The surface that the binder covers on undecaprenyl-diphosphate phosphatase, a bacterial membrane enzyme that helps recycle the lipid carrier used in cell-wall synthesis, is largely greasy: leucines, phenylalanines and tryptophans lie along its helices. Charge gathers at the two ends of this surface, with a cluster of arginines at one and a mix of acidic residues and a further arginine at the other. The binder is a minibinder of 64 residues whose two helices lie against it.

Target: MDFLRRRWRRLLLAFAGLLLPLWGFGELADEVREAEAFPFDAPLLQFARAIARDGFDRAFLLFSQLGYQWGVVPFDALLVLALAALRKLREGLFAGIAIIGSALLNLGAKQLFARARPSLWESIAPESTFSFPSGHAMGSITLALVLALLAWHTRWRWWVAAPMAAFVAMVGLSRVYLGVHYPSDILAGWAAASAWTVAAYLLVFPHGQRPWRGR
Starting design: KEEFLILLKLTKFLEKKFDKIFKKMKKKVGGKNKKNLKIFYKIFKFLQYIFYKVLKEEEEEEEK

Computed backbone of the complex, before any changes:
């Protein structure tokens, strides 16, 4: 009678973080594959253009850089190196699988779907690669989930999860603001990276095993 | 036990929906992209397998 009440935590993580995002990515990918317009993509891009100004330009450029080359990518490297240096090998394995796998999935998916980027206006930070799914979205949420899952059974869980959630949101918004991604690219990136990262966690820490419990 | 069967039924329903989406995508790709789509499908099925694996783990822990 109390199966869910006793077992709900890992089941919720697996359902909300793996299964539901995996299905959501499939739905988004199906629509992109058929070149169907999402009703929210153009209106949200046009809204971002309508509010554009110098202060917002600088702020969103900063978040875009932090979400990739000047934040997430260097921090990923430092995180994996720090875990290895501290001899936290299972935690490092989880982080490495999540980070590397997410990057490889993004590269493969971009080539498979070959979605052209938005061209509604000339971006101040143009991109030349395929649009779907967003690499910034995948990279930022992968790091956020790695950190949140590693911190989840500590008293610091919300001090990690809440700021990282805000960061992920701001990175995603920055890509739409800059006119280089559709909102649907961001949603798909979050879904794919969430499914992959949560699957990596559940695989590396089976049977309710927790980070930091030895080796 | 009843709750576990409901979750299993839901996951099988979603699995069937995804297989339909994949079949639709498969009809529209050709050549090089067909190989990439097959790899993508295998990854999706592996991720679905991990969900089933977690269901089994929790059922086993409940029986202890």
């Amino acid at each position: 009678m109390d199966f869910l009440r006793r077992r709900w935590r890992r089941l919720l993580l697996a359902f909300a973080g793996l299964l539901l995002p995996l299905w959501g990515f499939g739905e988004l990918a199906d629509e992109v594959r058929e070149a169907e317009a999402f009703p929210f993509d153009a209106p949200l891009l046009q809204f971002a253009r309508a509010i554009a100004r110098d202060g917002f330009d600088r702020a969103f450029l900063l978040f875009s850089q932090l979400g990739y080359q000047w934040g997430v990518v260097p921090f990923d490297a430092l995180l994996v190196l720090a875990l290895a240096a501290l001899r936290k090998l299972r935690e490092g394995l989880f982080a490495g699988i999540a980070i590397i796998g997410s990057a490889l999935l993004n590269l493969g998916a971009k080539q498979l779907f070959a979605r052209a980027r938005p061209s509604l206006w000339e971006s101040i930070a143009p991109e030349s690669t395929f649009s779907f799914p967003s690499g910034h979205a995948m990279g930022s949420i992968t790091l956020a989930l790695v950190l949140a899952l590693l911190a989840w059974h500590t008293r610091w869980r919300w001090w990690v999860a809440a700021p990282m959630a805000a960061f992920v949101a701001m990175v995603g918004l920055s890509r739409v603001y800059l006119g280089v991604h559709y909102p649907s690219d961001i949603l798909a990136g979050w879904a794919a990276a969430s499914a992959w990262t949560v699957a990596a966690y559940l695989l590396v820490f089976p049977h309710g095993q927790r980070p930091w419990r030895g080796r | 036990k009843e709750e576990f069967l409901i979750l299993l039924k839901l996951t099988k329903f979603l699995e069937k929906k995804f297989d339909k989406i994949f079949k639709k995508m498969k009809k529209k790709v050709g050549g090089k992209n067909k190989k990439n789509l097959k790899i993508f499908y295998k990854i999706f099925k592996f991720l679905q397998y991990i969900f089933y694996k977690v269901l089994k783990e929790e059922e086993e822990e409940e029986e202890k």

Every structure and every effect on binding described here was computed from models, and none has been tested at the bench.

In the starting model, binder helix 1 ran from Glu3, near target Phe3 and Leu4, to Met25, near target Arg33 and Phe113. Helix 2 returned along the greasy middle, where Leu47 met target Leu22 and Trp196 and Phe51 met target Ala14, Phe15 and Leu19. It ended in a run of glutamates, of which Glu57, Glu58, Glu61 and Glu62 paired with target Arg10, Arg7 and Arg6. Each mutant below was built on the running best, which at the outset was this starting design.

The first mutant combined Leu47Phe and Val54Leu, both on helix 2. It was expected to be a much weaker binder, and the running best stayed as it was. Leu47 had packed against target Leu22 and Trp196, and Val54 against target Ala14 and Leu202. The mutant's modelled placement on the target was too uncertain for its contacts to be read. Both edits enlarged or reshaped a greasy side chain at a packed position, so crowding is a possible reason, but the pair does not show which edit mattered.

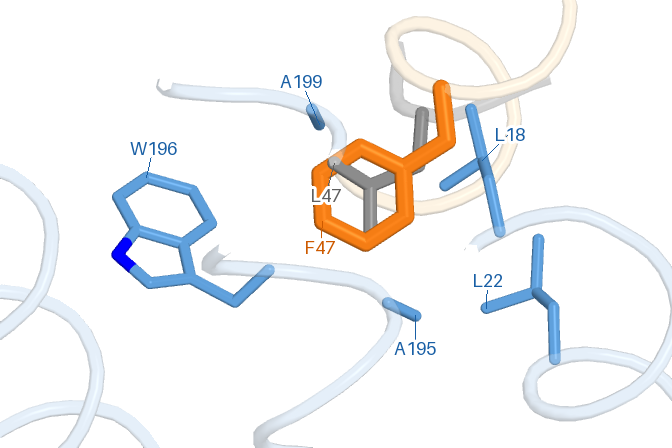
Close-up of Leu47Phe, with the old side chain in gray, the new one in orange and target residues Leu18, Leu22, Ala195, Trp196 and Ala199 in blue. Here and below, any dashes link polar atoms that lie close in one sampled model; only those that persist from model to model count as bonds in the text.

Next came Leu37Tyr with Glu57Gln. The modelled interaction was essentially unchanged, and neither edit was kept. Tyr37 made only slight contact with target Leu112, where Leu37 had packed well. Gln57 exchanged the salt bridge with target Arg10 for a hydrogen bond, and still packed on target Pro206 and His207 and bonded to the backbone of His207. A polar, uncharged side chain could probably do much of the glutamate's work here.

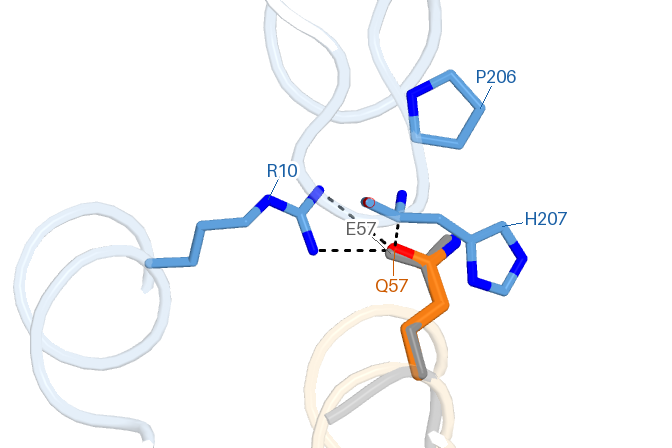
Close-up of Glu57Gln beside target residues Arg10, Pro206 and His207.

The mutant with Gln48Arg and Glu62Leu was expected to be a weaker binder, so the running best was retained. Gln48 had only brushed target Leu22, and Arg48 held no lasting contact. Glu62 had packed on target Phe3 and Arg6 and formed a salt bridge with Arg6; Leu62 packed on target Leu4 instead. The loss of a negative charge facing an arginine is the likeliest reason, although the two edits were not separated.

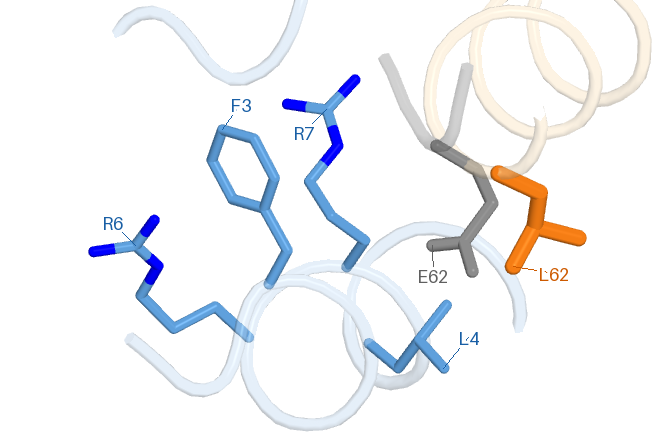
Close-up of Glu62Leu beside target residues Phe3, Leu4, Arg6 and Arg7.

Ile50Met and Glu61Asp left the predicted binding about where it had been, and the running best did not change. Met50 still packed on target Ala199 and Leu203, giving up Leu18 for Leu202. Asp61 kept the salt bridge with target Arg7 and gained a hydrogen bond to target His207, but lost the bond from its own backbone to Arg7. Both positions thus kept their character, greasy at 50 and acidic at 61, which fits the flat result.

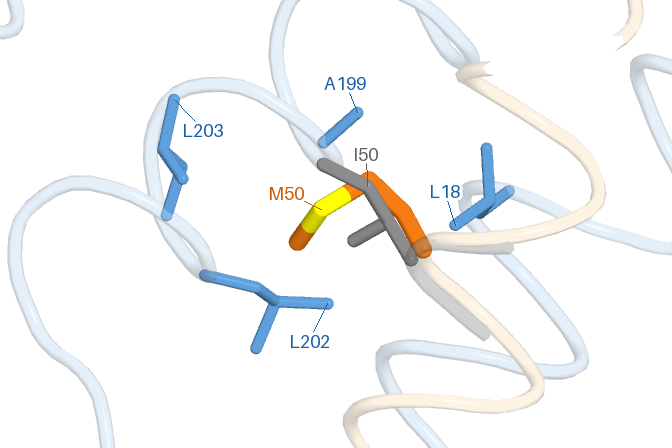
Close-up of Ile50Met beside target residues Leu18, Ala199, Leu202 and Leu203.

A triple mutant carried Phe44Met, Lys53Leu and Glu62Ile. Its modelled interaction became weaker, and none of the edits was adopted. Phe44 had packed on target Leu22 and Phe25, whereas Met44 only grazed Leu22. Lys53 had little contact to lose. Ile62 gave up the salt bridge with target Arg6 and merely touched Arg7. The missing charge at 62 probably contributed, but the loss of the aromatic ring at 44 could have done so too.

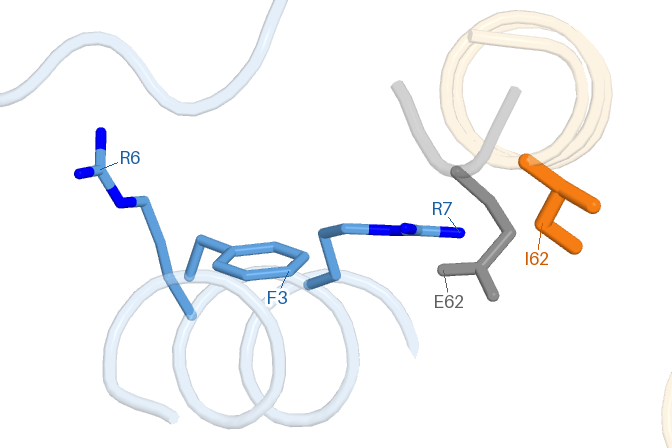
Close-up of Glu62Ile beside target residues Phe3, Arg6 and Arg7.

Leu10Gln and Lys24Ala, both on helix 1, made no real difference to the predicted binding, and the running best stood. Gln10 lost the packing of Leu10 on target Phe15. Ala24 lost the salt bridges of Lys24 with target Asp30 and Glu34, and packed on target Arg33 instead. Neighboring contacts shifted, with Phe13 now reaching target Trp23 and Lys17 reaching Asp30. These gains may have offset the losses, but the contacts do not settle the matter.

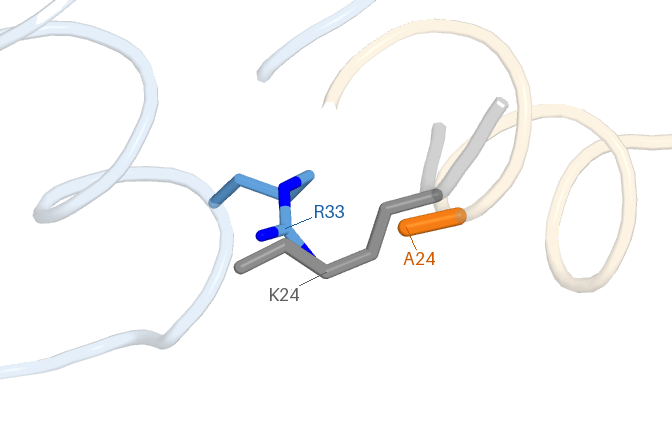
Close-up of Lys24Ala beside target residue Arg33, with the old binder laid onto the new pose.

The mutant pairing Phe40Tyr with Glu58Asp was expected to bind more weakly and was set aside. Tyr40 actually gained contacts, packing on target Leu105, Gly108, Ala109 and Leu112 and hydrogen bonding to the backbone in that stretch. Asp58 kept only its packing on target Leu11, losing Phe3 and the salt bridges with Arg7 and Arg10. The shorter acid probably could not reach the arginines as glutamate had, which makes Asp58 the likelier cause, though not a proven one.

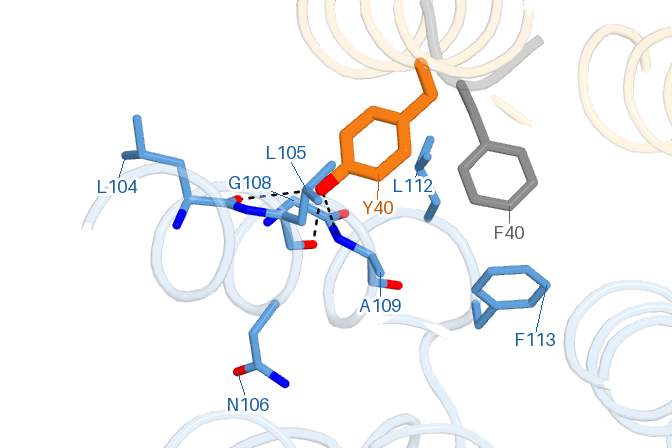
Close-up of Phe40Tyr beside target residues Leu104, Leu105, Asn106, Gly108, Ala109, Leu112 and Phe113.

Lys28Glu was joined with Glu62Asp. The modelled interaction got stronger, and both edits were carried into the running best. Lys28 had barely touched target Arg33, a residue of the same charge; Glu28 formed a salt bridge with it. Asp62 kept the salt bridge with target Arg6 and packed on Phe3 and Arg7. Replacing a like charge with an opposite one at position 28 is the clearest chemical gain, but the pair was never split.

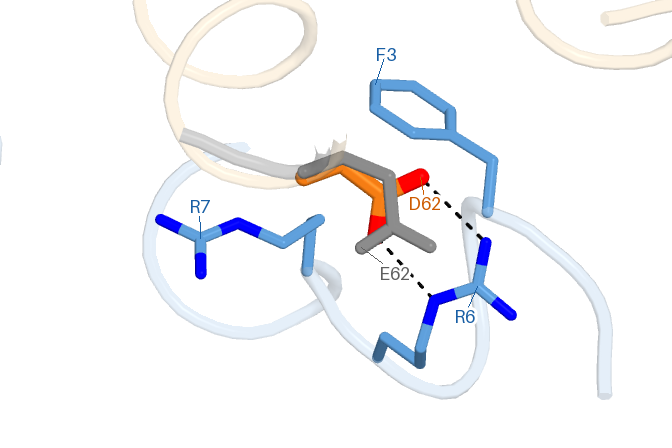
Close-up of Glu62Asp beside target residues Phe3, Arg6 and Arg7.

On this new background, Met25Lys, Glu28Met and Glu58Arg were combined. The mutant was expected to be a far weaker binder, and the running best was unchanged. Met25 had packed on target Ala29, Arg33 and Phe113, Glu28 had paired with Arg33, and Glu58 had paired with Arg7 and Arg10. No trustworthy arrangement on the target emerged, so the new contacts cannot be described. Positive charge brought towards target arginines, at 25 and at 58, is a plausible reason.

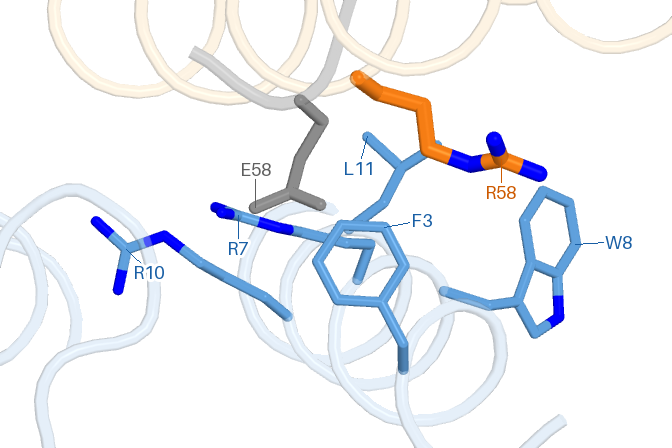
Close-up of Glu58Arg beside target residues Phe3, Arg7, Trp8, Arg10 and Leu11.

Glu3Asp with Lys53Tyr was predicted to bind about as well as the running best, which was kept. Asp3 preserved the hydrogen bonds from its side chain to the backbone of target Phe3 and Leu4, and packed on both residues. Tyr53 skimmed target Pro206 and His207, little more than Lys53 had done. With the acid retained at 3 and little contact at stake at 53, a neutral result is unsurprising.

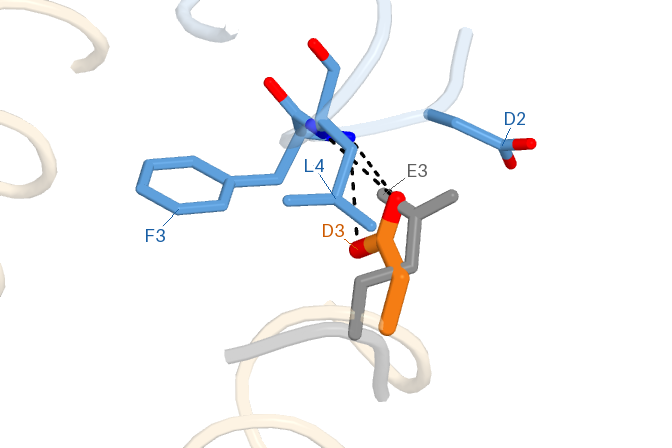
Close-up of Glu3Asp beside target residues Asp2, Phe3 and Leu4.

Another triple mutant held Lys1Ser, Leu55Val and Glu59Tyr. It was expected to be a much stronger binder, and all three edits joined the running best. Ser1 only grazed target Phe3, where Lys1 had no lasting contact. Val55 packed on target Leu11, which Leu55 had merely touched. Tyr59 packed on Phe3, as Glu59 already had, but now with an aromatic ring, which probably suits a phenylalanine better. Lys24 lost its salt bridges with target Asp30 and Glu34 in the same model, so the contacts do not account for the size of the gain, nor do they divide it among the edits.

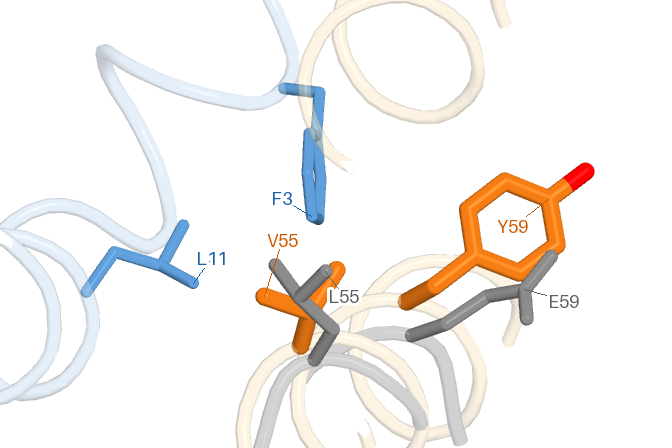
Close-up of Leu55Val and Glu59Tyr beside target residues Phe3 and Leu11.

Leu7Met and Val54Leu were then tried together. The predicted binding held level, and the running best remained in place. Met7 packed on target Leu4 and Leu11, which Leu7 had only touched. Leu54 kept target Ala14 and Leu202 and added Arg10 and Leu11, while Val55 lost its packing on Leu11. Greasy side chains replaced greasy ones, and the gains and losses may simply have balanced.

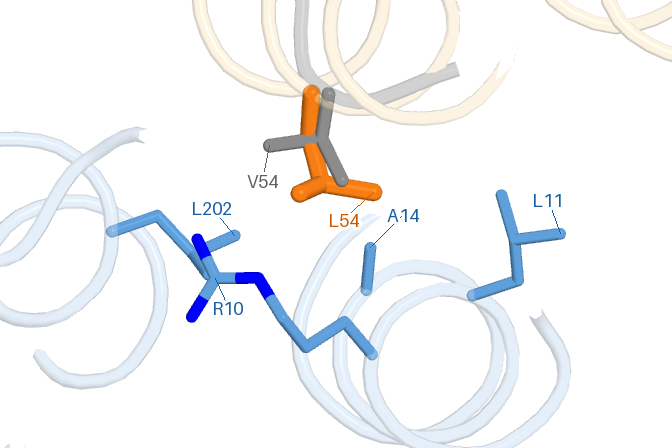
Close-up of Val54Leu beside target residues Arg10, Leu11, Ala14 and Leu202.

The mutant with Leu47Lys, Gln48Arg and Glu58Gly was expected to be a far weaker binder, and the running best was left alone. Leu47 had been packed among target Leu18, Leu22 and Trp196, and Glu58 had held salt bridges with Arg7 and Arg10. The model gave no dependable placement for the mutant, so its contacts are unknown. A charged lysine in so greasy a setting is a likely problem, but glycine also removed the acid at 58, and the effects cannot be told apart.

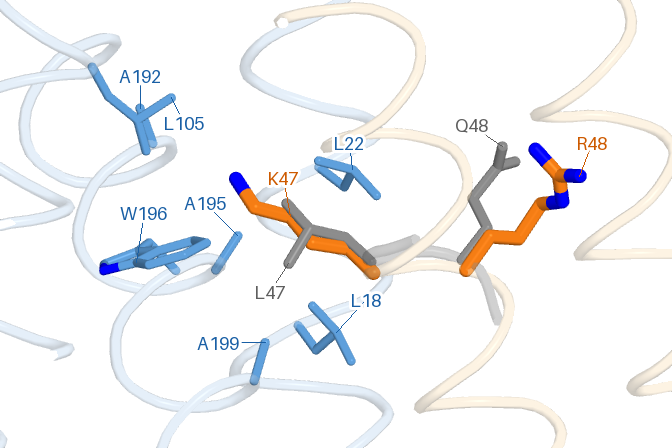
Close-up of Leu47Lys and Gln48Arg beside target residues Leu18, Leu22, Leu105, Ala192, Ala195, Trp196 and Ala199.

Lys17Ile and Phe40Pro together made the modelled interaction much weaker, and neither was carried forward. Lys17 had packed on target Trp23 and Glu27 and formed a salt bridge with Glu27; Ile17 only touched Trp23. Phe40 had packed on target Leu105, Gly108, Ala109 and Leu112, of which Pro40 kept Leu112 alone. The smaller side chain at 40 probably left much of that surface uncovered, though the lost charge pair at 17 may also have counted.

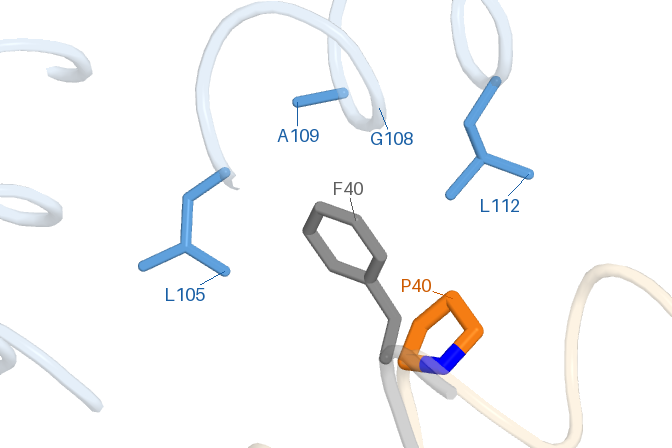
Close-up of Phe40Pro beside target residues Leu105, Gly108, Ala109 and Leu112.

Glu3Arg, Met25Ile and Glu57Leu came as a set. This mutant, too, was expected to be a far weaker binder than the running best, which stayed. Glu3 had bonded to the backbone of target Met1, Asp2 and Phe3; Arg3 made no lasting contact. Ile25 still packed on target Arg33 and Phe113. Leu57 kept only its packing on target His207, losing the salt bridge with Arg10 and the hydrogen bond to the backbone of His207. The loss of acidic side chains at 3 and 57 is the probable reason, in unknown shares.

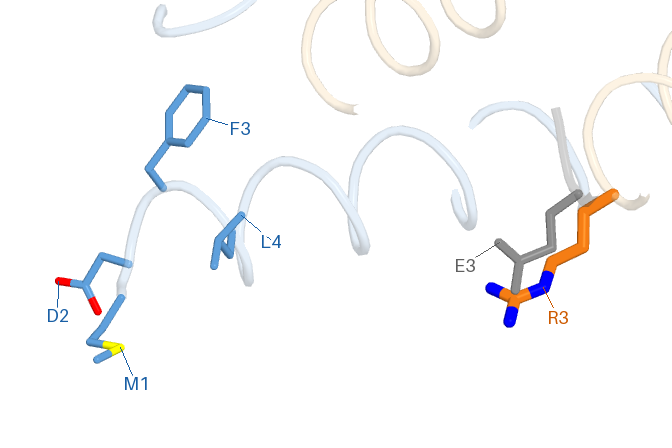
Close-up of Glu3Arg beside target residues Met1, Asp2, Phe3 and Leu4.

With Met25Phe and Lys53Arg, the modelled interaction was neither clearly stronger nor clearly weaker, and the running best was kept. Phe25 packed on target Arg33 and Phe113 as Met25 had, and added Leu112. Arg53 made slight contact with target His207 in place of Pro206. Elsewhere, Asn36 and Phe40 lost their packing on Leu112, which may have cancelled the gain at 25.

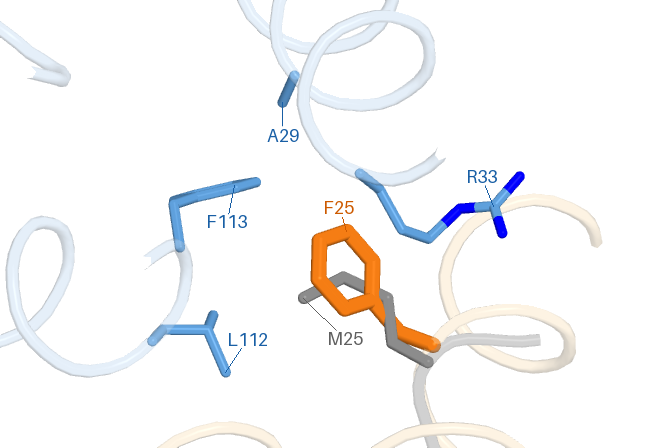
Close-up of Met25Phe beside target residues Ala29, Arg33, Leu112 and Phe113.

Leu7Phe, Glu28Arg and Phe51Val made up the following mutant. It was expected to be a weaker binder, and the running best did not change. Phe7 packed on target Phe3, Leu4, Leu11 and Phe15, more than Leu7 had managed. Arg28 lost the salt bridge with target Arg33 and kept only a hydrogen bond from its own backbone. Val51 held target Phe15, Leu18 and Leu19 but let go of Ala14. Like charges meeting at 28 offer the plainest explanation, with the smaller side chain at 51 a possible second contributor.

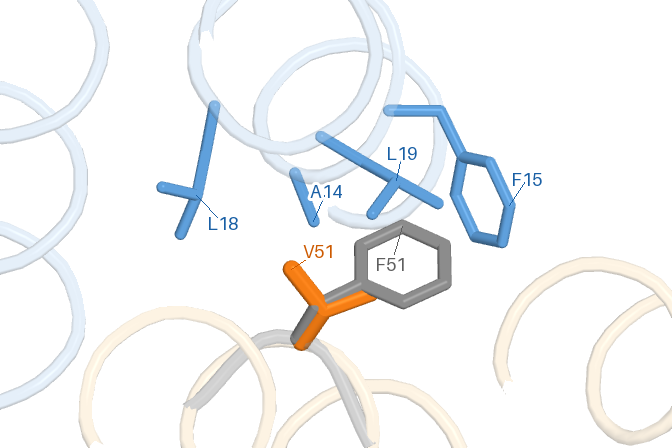
Close-up of Phe51Val beside target residues Ala14, Phe15, Leu18 and Leu19.

Phe40Leu, Ile50Thr and Glu58Leu were also combined. The modelled interaction weakened, and the edits were dropped. Leu40 kept target Leu112 but lost Leu105, Gly108 and Ala109. Thr50 held the same three target residues as Ile50: Leu18, Ala199 and Leu203. Leu58 still packed on target Phe3, Arg7, Arg10 and Leu11, but its salt bridges with the two arginines were gone. Losing that charge is a likely part of the cause, alongside the thinner packing at 40.

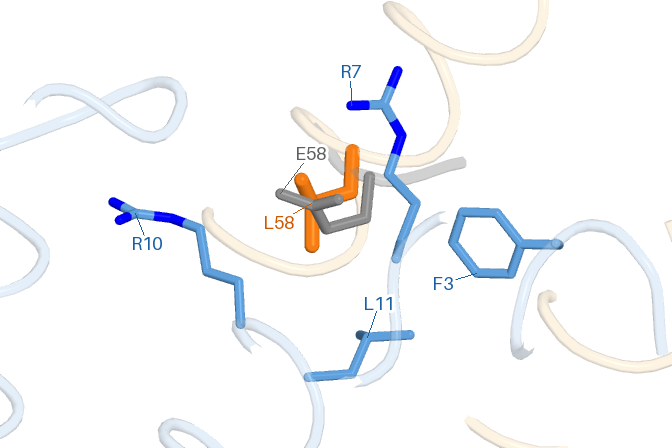
Close-up of Glu58Leu beside target residues Phe3, Arg7, Arg10 and Leu11.

The overall best was therefore the starting design carrying Lys28Glu, Glu62Asp, Lys1Ser, Leu55Val and Glu59Tyr, and it was predicted to bind much more strongly than the start.

Final design: SEEFLILLKLTKFLEKKFDKIFKKMKKEVGGKNKKNLKIFYKIFKFLQYIFYKVVKEEYEEDEK

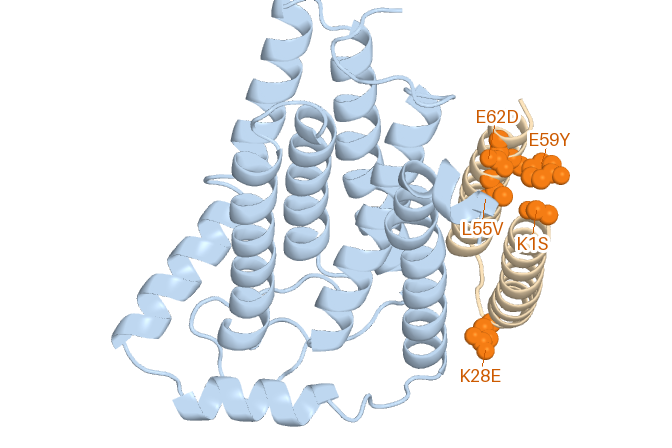
The whole final complex, with the target in pale blue, the binder in pale orange and the side chains that differ from the start shown as orange spheres.

Taken together, the predictions favored a binder with a greasy middle and acidic side chains wherever it met target arginines. At the arginine cluster, Glu58 mattered most consistently: aspartate, arginine, glycine and leucine each appeared there only in weaker mutants, though always beside other edits. Position 62 favored an acid, with aspartate in a stronger mutant and leucine and isoleucine in weaker ones. Position 57 accepted glutamine, which could still hydrogen bond, while leucine appeared in a much weaker mutant. At the far end, glutamate at 28 suited target Arg33, and methionine or arginine there came only with losses. Position 3 tolerated either acid, but arginine accompanied a large loss.

In the middle, the predictions favored leucine at 47, between target Leu22 and Trp196, and large aromatic side chains at 40, 44 and 51, although every replacement tested at these positions came with other edits. Position 25 accepted methionine or phenylalanine, and position 54 accepted valine or leucine on the later background. Tyrosine at 59 and valine at 55, close to target Phe3 and Leu11, came with the largest predicted gain, shared with serine at 1. Positions 10, 24 and 53 seemed forgiving in the changes tried. What the predictions warned against was positive charge facing target arginines, loss of the acids that pair with them, and charged or undersized side chains in the greasy center.